# A nanobody against spermatogenesis-associated protein 4

An arginine, long, flexible and positively charged, sits on a helix of spermatogenesis-associated protein 4, the target of this design run. The binder is a 117-residue nanobody with three variable loops, CDR1, CDR2 and CDR3. All structures and binding outcomes here are computed predictions, not laboratory measurements.

Target sequence: MLPREVLKWLQSLDLSLPIRNTRRDFSNGYLIAEIFSWYYPKEIQMHSFDNGTSIETKTGNWSIITRFFQRQEFVIPREEIEGTIHCKPAAAQLLVQRIYAILTNRK

Starting binder: QVQLVESGGGLVQSGDSLRLSCTASGRTSGIGWMGWYRQAPGKRRELVADIVSRGSIQYADSVKGRFTISRDNTKDTVYLQMNSLKPEDTAVYYCNAFELSTMENYWGKGTQVTVSS

Co-folded model of the target and the binder:
Amino acid sequence: MLPREVLKWLQSLDLSLPIRNTRRDFSNGYLIAEIFSWYYPKEIQMHSFDNGTSIETKTGNWSIITRFFQRQEFVIPREEIEGTIHCKPAAAQLLVQRIYAILTNRK
Amino acid sequence: QVQLVESGGGLVQSGDSLRLSCTASGRTSGIGWMGWYRQAPGKRRELVADIVSRGSIQYADSVKGRFTISRDNTKDTVYLQMNSLKPEDTAVYYCNAFELSTMENYWGKGTQVTVSS
């Protein structure tokens, strides 16, 4: 379960999709890309991303996201990314909390 | 697990063009993006261009408008068309591939590009 302050932050971004199951809803990378498109509109543009569940869709979306992470020099554990892609328990929750800290400059 | 072989380097004059190619072999199904880095003597390796499988492309500012990256997915090959070459472009050019499932970078052996004035 995401912390209340993280949930309020996500709601403030007016994301295009409801978050009903954190593990599954972040798995294809679409919502992660949308979060970053608010903060880095020159680098992340949503027309480059697809909201689907196929392996091809996940690979395409996450290739763009991970390239962006490397360019920005964000320190994000590979376990959080890999675990989110594969719907592992708690991985997406940890990843979204880390992104919250990065983007809002909090711990 | 991924091998990268570059070709197309050489010695040219300022203003000339070259086309580099890089072919990936081995376990290529997990490659998230491919691209080119370059390294001049005494300098860090720097990004030149990269391309993800669905065509999203990035260029270094110093090469925008002069270099074009493209990919032939049927041959697991990426190309770098280098136009209007300058002496500052002199470097070893390395092919790079990023494998998404392991989060690892693979590198070719490099190909020398030398631009004389």
């Amino acid at each position: 379960m995401l912390p209340r302050e993280v949930l309020k932050w996500l709601q403030s971004l007016d994301l295009s999709l409801p978050i009903r199951n954190t593990r599954r809803d972040f798995s294809n990378g679409y919502l992660i890309a949308e979060i970053f498109s608010w903060y880095y509109p020159k680098e992340i543009q949503m027309h480059s991303f697809d909201n689907g569940t196929s392996i091809e869709t996940k690979t395409g979306n996450w290739s763009i996201i991970t390239r962006f992470f490397q360019r920005q020099e964000f320190v994000i554990p590979r376990e959080e990314i890999e675990g989110t892609i594969h719907c592992k328990p708690a991985a997406a929750q940890l990843l979204v909390q880390r992104i919250y800290a990065i983007l809002t400059n909090r711990k | 697990q991924v091998q990268l072989v570059e070709s197309g380097g050489g010695l040219v004059q300022s203003g000339d063009s070259l086309r580099l190619s890089c072919t990936a072999s081995g376990r290529t199904s997990g490659i998230g993006w491919m691209g080119w880095y370059r390294q001049a003597p005494g300098k860090r390796r720097e990004l030149v261009a990269d391309i993800v499988s669905r065509g999203s492309i990035q260029y270094a500012d110093s090469v925008k408008g002069r270099f074009t990256i493209s990919r032939d997915n049927t041959k697991d090959t990426v190309y770098l068309q280098m136009n209007s070459l300058k002496p500052e472009d002199t470097a070893v050019y390395y092919c790079n591939a990023f494998e998404l499932s392991t989060m690892e970078n693979y590198w070719g052996k490099g190909t020398q590009v030398t631009v004389s004035s």

Residues are numbered sequentially along each chain, not by an antibody scheme. In each round, a script makes one or more swaps in the running best, and the variant is compared with it. The first running best is the starting binder, which has no reliable predicted placement on the target.

## The binder's loops and the target's surface

Q: Round 1 makes L100Y in CDR3, replacing a leucine with no established target partner. Is the variant predicted to be a worse binder than the running best?

A: Yes, it is predicted to bind worse. Tyrosine adds an aromatic ring and a hydroxyl, but the placement stays uncertain, so no contact explains the loss. The starting binder remains the running best.

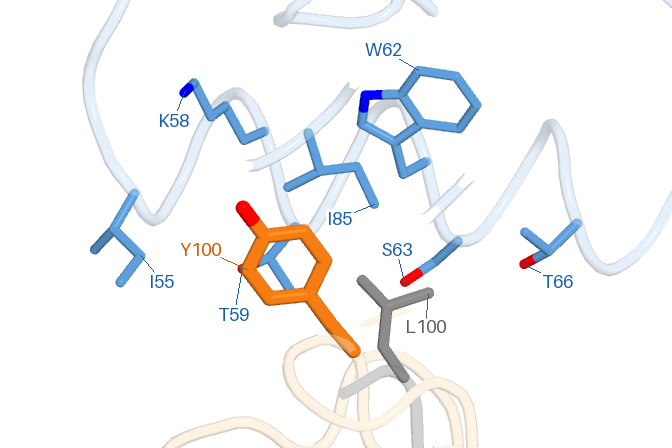
L100Y near the target's T59, W62 and S63, with the old side chain gray, the new one orange and target residues blue. Throughout, dashed lines are the polar contacts of just the one model drawn; the text counts only contacts that most of the models share.

Q: Round 2 combines D50N+I57T in CDR2 with L100Q in CDR3, all at positions without known contacts. Do these swaps weaken predicted binding?

A: Yes, they do, and they are dropped. They remove a negative charge and make two hydrophobic side chains polar. With the binder still unsettled, none can be singled out.

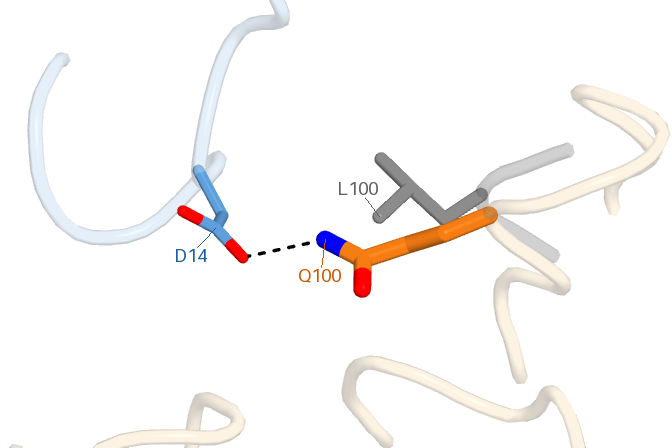
L100Q near the target's D14, with the old binder laid onto the new pose.

Q: Round 3 makes I51W+R54F in CDR2, where neither old residue has a known partner. True or false: this would cost the binder some predicted binding.

A: True, predicted binding is lost, and the pair is discarded. Aromatic rings can bury plenty of surface, but these yield no dependable interface.

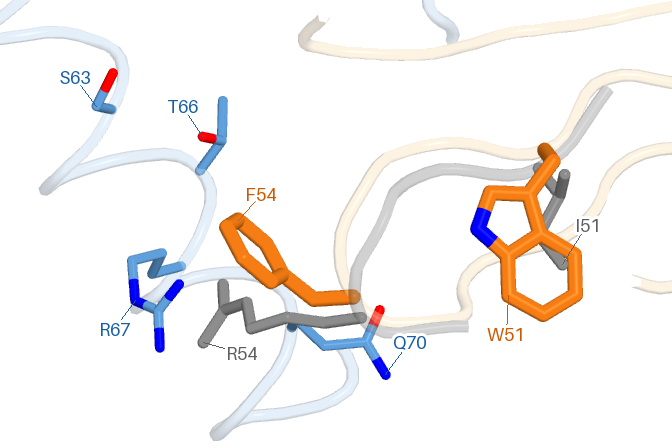
R54F+I51W with the target's S63, T66, R67 and Q70.

Q: Round 4 makes D50W+S56W in CDR2 and T102E in CDR3, replacing small polar residues whose contacts are unknown. Does the variant gain or lose predicted affinity?

A: It loses predicted affinity and is set aside. Two large rings and a relocated negative charge leave the docking unresolved and the cause unclear.

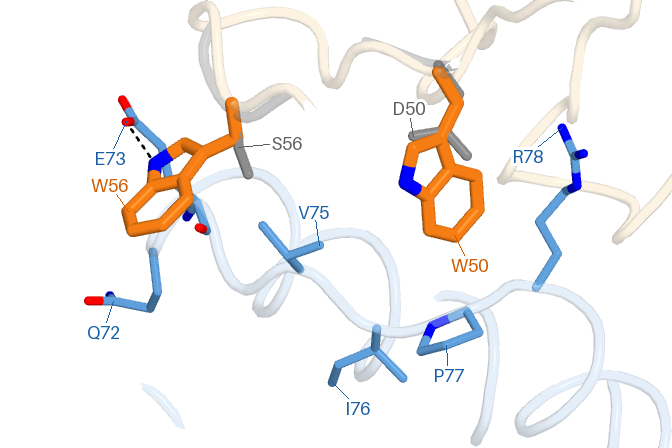
S56W+D50W beside the target's stretch from Q72 to R78.

Q: Round 5 makes D50E+L100Q, at CDR2 and CDR3 positions still lacking defined partners. Does this reduce the binder's modelled affinity?

A: Yes, modelled affinity seems to decrease. Glutamate keeps the charge on a longer arm, while glutamine gives up leucine's hydrophobic tip. No credible pose emerges to show which matters, and neither is kept.

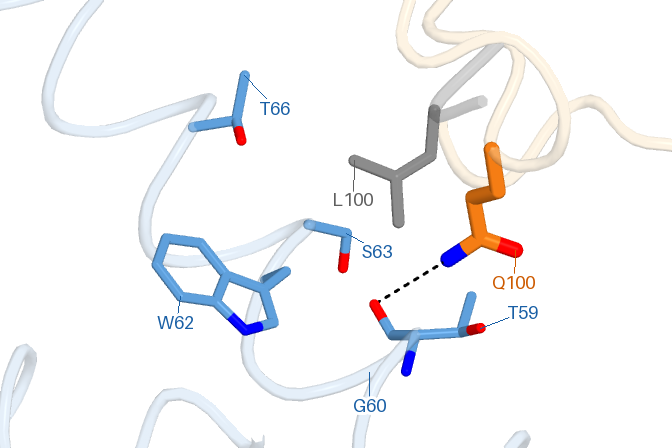
L100Q with the target's T59, G60, W62, S63 and T66.

Q: Round 6 makes W33Y in CDR1 and D50Q+Q58D in CDR2, again without established contacts. Good or bad for predicted binding?

A: Bad, by the prediction. The ring shrinks and a negative charge moves along CDR2, but the binder finds no firm position. The running best stands.

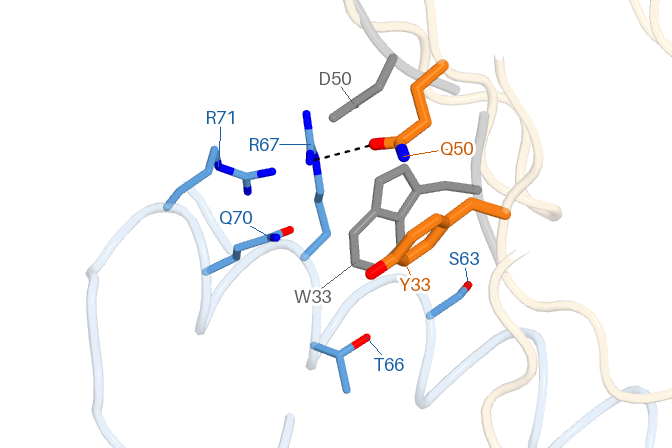
W33Y+D50Q with the target's S63, T66, R67, Q70 and R71.

Q: Round 7 makes D50E+I57R in CDR2, where the old residues have no assigned partners. Is this expected to be a worse binder than the running best?

A: Yes, it is expected to bind worse and is dropped. The placement remains uncertain. Every variant replacing the binder's D50 has lost ground, though each carried other swaps too.

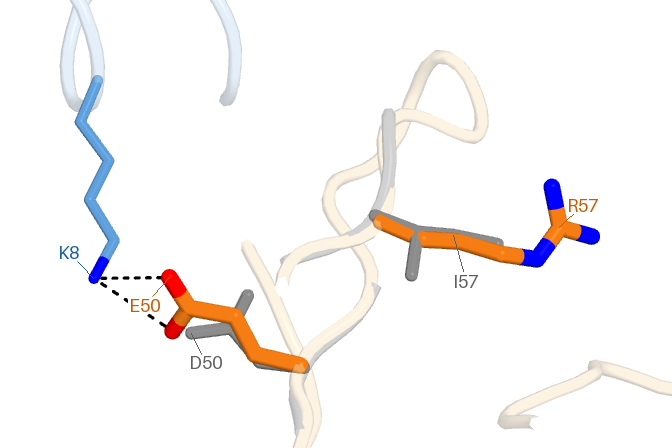
D50E+I57R near the target's K8.

Q: Round 8 makes F98Q in CDR3, replacing a phenylalanine whose contacts are undetermined. Does it weaken computed binding?

A: Yes, it does, so F98 stays. There is no trustworthy pose to inspect, but this lone swap suggests that the ring offers something a polar amide cannot.

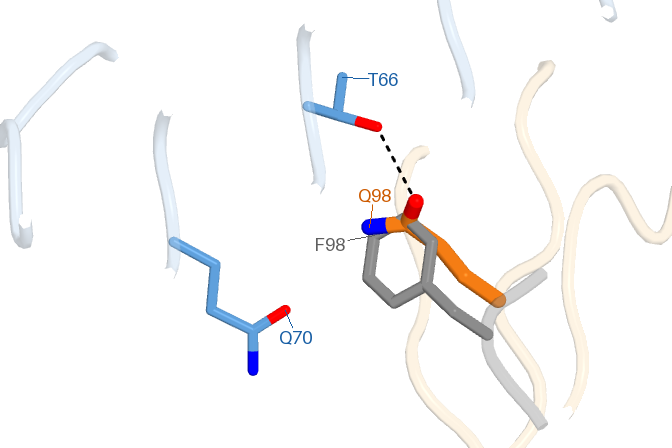
F98Q with the target's T66 and Q70.

## CDR2 and its neighbors along the target's helices

Q: Round 9 makes R54P in CDR2, replacing an arginine with no known partner. True or false: this would cost the binder some predicted binding.

A: False; it gains predicted binding, and R54P enters the running best. The binder now has a definable pose, although its P54 makes no lasting target contact. Proline restricts the backbone and may steady the loop. Losing a positive charge near the target's arginines could also help.

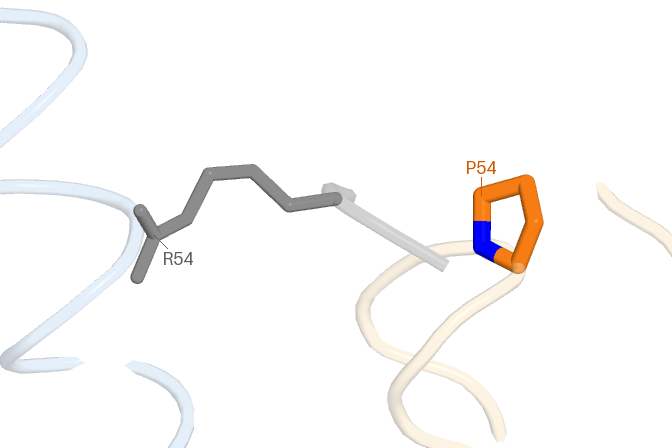
R54P, with no target residue close enough to be drawn.

Q: Round 10 makes W33L+S56V+E99D. The binder's W33 lies against the target's S63, R67 and Q70. Its S56 rests on the target's I64 and hydrogen-bonds to R67 through both backbone and side chain, while its E99 has no consistent partner. Does the variant gain or lose predicted affinity?

A: It loses a great deal of predicted affinity, along with any reliable pose, and is discarded. Removing a broad ring and a hydroxyl together may leave the target's R67 poorly held, but no swap is isolated.

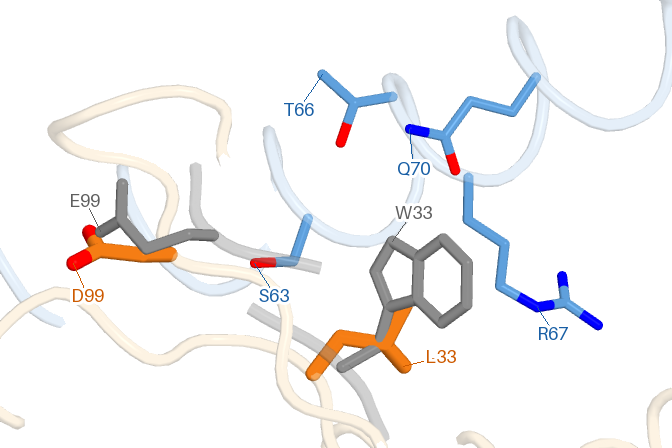
W33L+E99D with the target's S63, T66, R67 and Q70.

Q: Round 11 makes W33L+V52T+Q58D. The binder's W33 covers the target's S63, R67 and Q70. In CDR2, its V52 meets the target's S63, I64 and R67, and its Q58 leans on R67 and hydrogen-bonds to R71. Do these swaps reduce modelled affinity?

A: No, modelled affinity seems to increase, and all three are carried forward. The pose shifts: the binder's L33 meets the target's I64 and R67, its T52 rests on I64, and its D58 grazes H47 and S48.

The binder's S53 now hydrogen-bonds to the backbone of the target's E56 and G60, and its P54 settles against E56. In exchange, the binder's G32 loses a backbone bond to the target's S63, and its S56 loses the I64 contact and the backbone bond to R67. The new seating may suit CDR2 better, though the credit belongs to the set. W33L has now appeared in both a loss and a gain, so context matters.

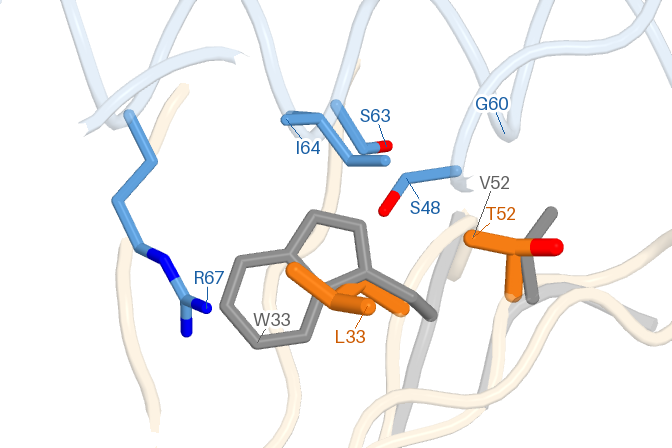
W33L+V52T with the target's S48, G60, S63, I64 and R67.

## Around the target's T59, R78 and S48

Q: Round 12 makes G30S+T102D. The binder's G30, in CDR1, only brushes the target's T59, and its T102, in CDR3, makes a backbone hydrogen bond to the target's R78. Good or bad for predicted binding?

A: Good, by the prediction, and both join the running best. The binder's S30 still just brushes T59, and its D102 only skims R78, so the contacts do not explain the gain. Serine may limit loop flexibility, and aspartate may complement the arginine's charge from a distance.

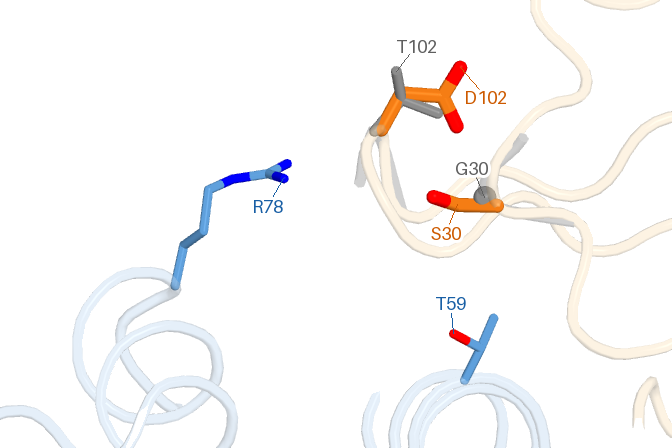
T102D+G30S with the target's T59 and R78.

Q: Round 13 makes S30G+S56V+N105K. The binder's S30 grazes the target's T59, its S56 now rests on S48, and its N105, in CDR3, hydrogen-bonds to the target's R67. Is the variant predicted to be a worse binder than the running best?

A: Yes, it is predicted to bind far worse and is not kept. It has no dependable placement. A looser CDR1, a lost hydroxyl and a positive charge near R67 could each contribute.

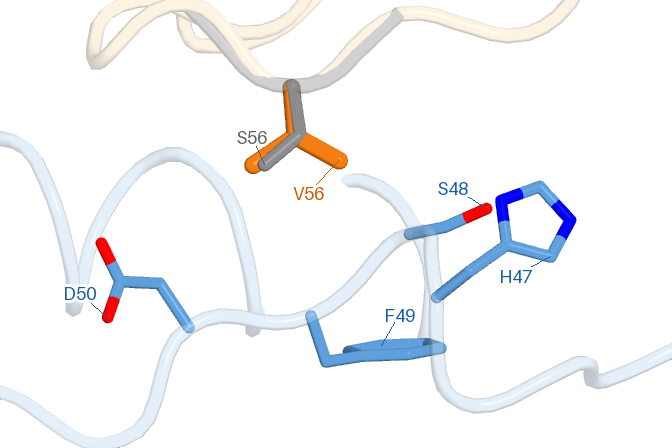
S56V with the target's H47, S48, F49 and D50.

Q: Round 14 makes S56V+N105K, changing the binder's contact with the target's S48 and its hydrogen bond to R67. Does the pair weaken computed binding?

A: Yes, it does, and the running best stands. The binder shifts, with its V56 meeting the target's I64 and bonding to R67 through the backbone, and its K105 barely reaching Q70. Its G32 and T52 engage the target's S63, and its D50 forms a salt bridge with R71.

However, the binder's framework residue Y37 loses its hydrogen bond to the target's R67, and its S53 loses both bonds to the target's backbone. The new contacts apparently fail to repay those losses.

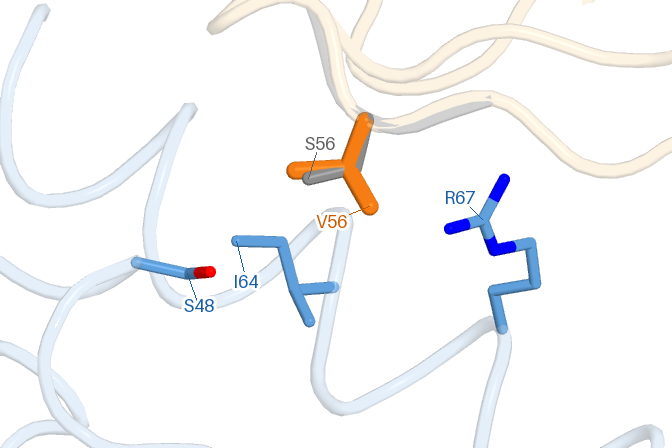
S56V with the target's S48, I64 and R67.

Q: Round 15 makes S30G+S56V, at binder positions that skim the target's T59 and rest on its S48, respectively. True or false: this would cost some predicted binding.

A: True, predicted binding is lost, and the pair is dropped. Both positions keep the same contacts, so the cause may be subtler, such as glycine's extra backbone freedom.

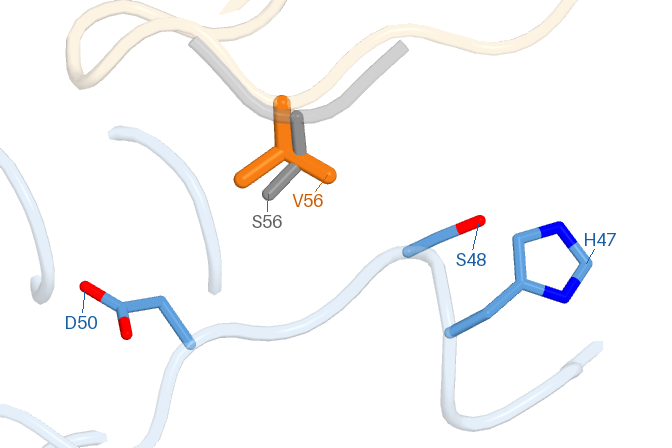
S56V with the target's H47, S48 and D50.

## The surface around the target's I64 and R67

Q: Round 16 makes L33I in CDR1, where the leucine now only lightly touches the target's S63, I64 and R67. Does the variant gain or lose predicted affinity?

A: It loses predicted affinity by a wide margin, so L33 stays. The binder's I33 presses on the target's S63 and R67, and its P54 trades E56 for G60. Its Y37 loses the bond to R67, and its S53 loses the bond to G60.

Isoleucine matches leucine in size but branches nearer the backbone, which may nudge these partners out of alignment. Closer packing at one position can cost more elsewhere.

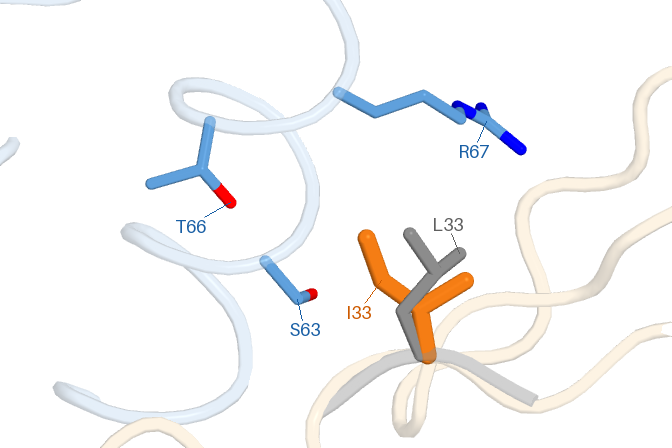
L33I with the target's S63, T66 and R67.

Q: Round 17 makes T52I+S53T+F98V. The binder's T52 rests on the target's I64, its S53 bonds to the backbone of E56 and G60, and its F98 spreads across S63, T66, R67 and Q70. Do these swaps reduce modelled affinity?

A: Yes, modelled affinity seems to fall sharply, and none is kept. In a shifted pose, the binder's I52 meets the target's S63, I64 and R67, but its T53 has no stable partner and its V98 only grazes T66 and Q70. Its D50 pairs with the target's R71 and its S56 bonds to R67, while its Y37 loses R67 and its P54 leaves E56 and T57.

Losing both the serine's bonds and the ring's coverage is a plausible cause, though the swaps are not separated.

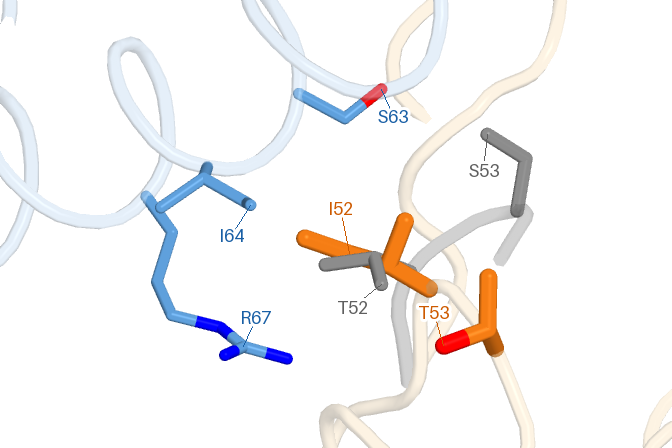
T52I+S53T with the target's S63, I64 and R67.

Q: Round 18 makes S56V alone in CDR2, where the serine sits against the target's S48. Good or bad for predicted binding?

A: Neither; predicted binding is about the same, and the running best keeps serine. Valine rests on S48 too, so the hydroxyl seems dispensable in this pose. That points to S30G as the likely cost in round 15.

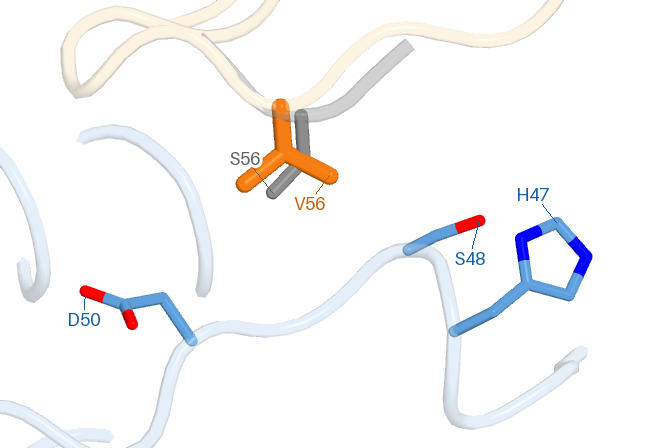
S56V beside the target's H47, S48 and D50.

Q: Round 19 makes N105K alone in CDR3, replacing the asparagine that hydrogen-bonds to the target's R67. Is this expected to be a worse binder than the running best?

A: Yes, it is expected to bind far worse and is discarded. The binder's K105 scarcely touches the target's Q70, and the pose shifts much as in round 14. The binder gains contacts with the target's S63 and R71, but its Y37 and S53 lose their hydrogen bonds.

Lysine cannot accept a hydrogen bond from arginine as asparagine does, and their like charges probably repel. The milder loss in round 14 hints that the binder's V56 cushions the shifted pose.

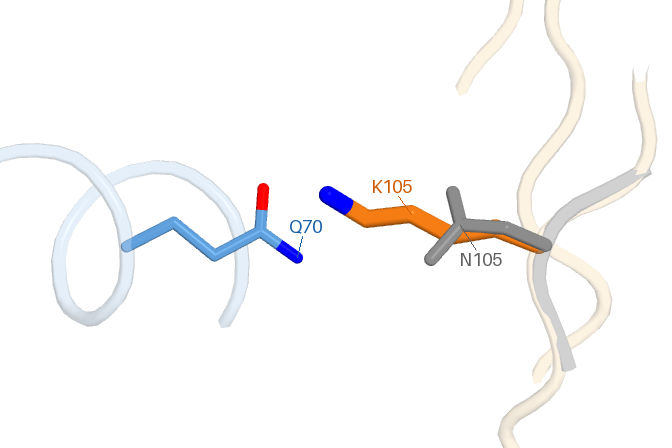
N105K with the target's Q70.

## What this target wants from a binder

The overall best is the round 12 design, carrying G30S+W33L+V52T+R54P+Q58D+T102D. It is predicted to bind far better than the starting binder, with a confidently modelled interface.

Final binder: QVQLVESGGGLVQSGDSLRLSCTASGRTSSIGLMGWYRQAPGKRRELVADITSPGSIDYADSVKGRFTISRDNTKDTVYLQMNSLKPEDTAVYYCNAFELSDMENYWGKGTQVTVSS

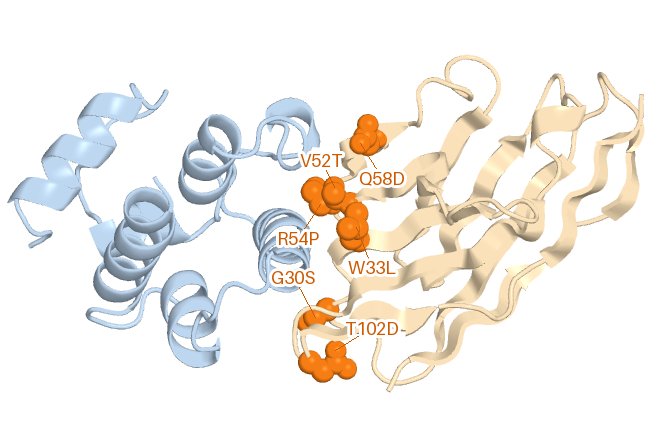
The whole final complex, with the target pale blue, the binder pale orange and side chains that differ from the start as orange spheres.

Above all, the predictions favor surrounding the target's R67 with oxygen-bearing side chains. The binder's D50 supplies a salt bridge, and its Y37, N96 and N105 supply hydrogen bonds. Of these, only N105 is swapped alone.

In CDR3, they favor hydrophobic cover for the target's helical surface. The binder's F98 lies across the target's S63, T66, R67 and Q70, and its L100 against T59 and W62. Its M103 meets the target's T66, R78 and I81, while the backbones of its S101 and M103 bond to R78 and Q70, respectively.

In CDR2, they favor compact residues. The binder's T52 rests on the target's I64, its S53 bonds to the backbone of E56 and G60, and its P54 fits against E56 and T57. Binder position 56 accepts serine or valine against the target's S48. In CDR1, leucine is favored over isoleucine at position 33, and serine probably over glycine at 30.

The predictions argue against lysine at binder position 105, giving up the ring at 98, and replacing the leucine at 100 with tyrosine. They also disfavor changes that pull the binder's Y37 and S53 from their partners, even when new contacts appear elsewhere.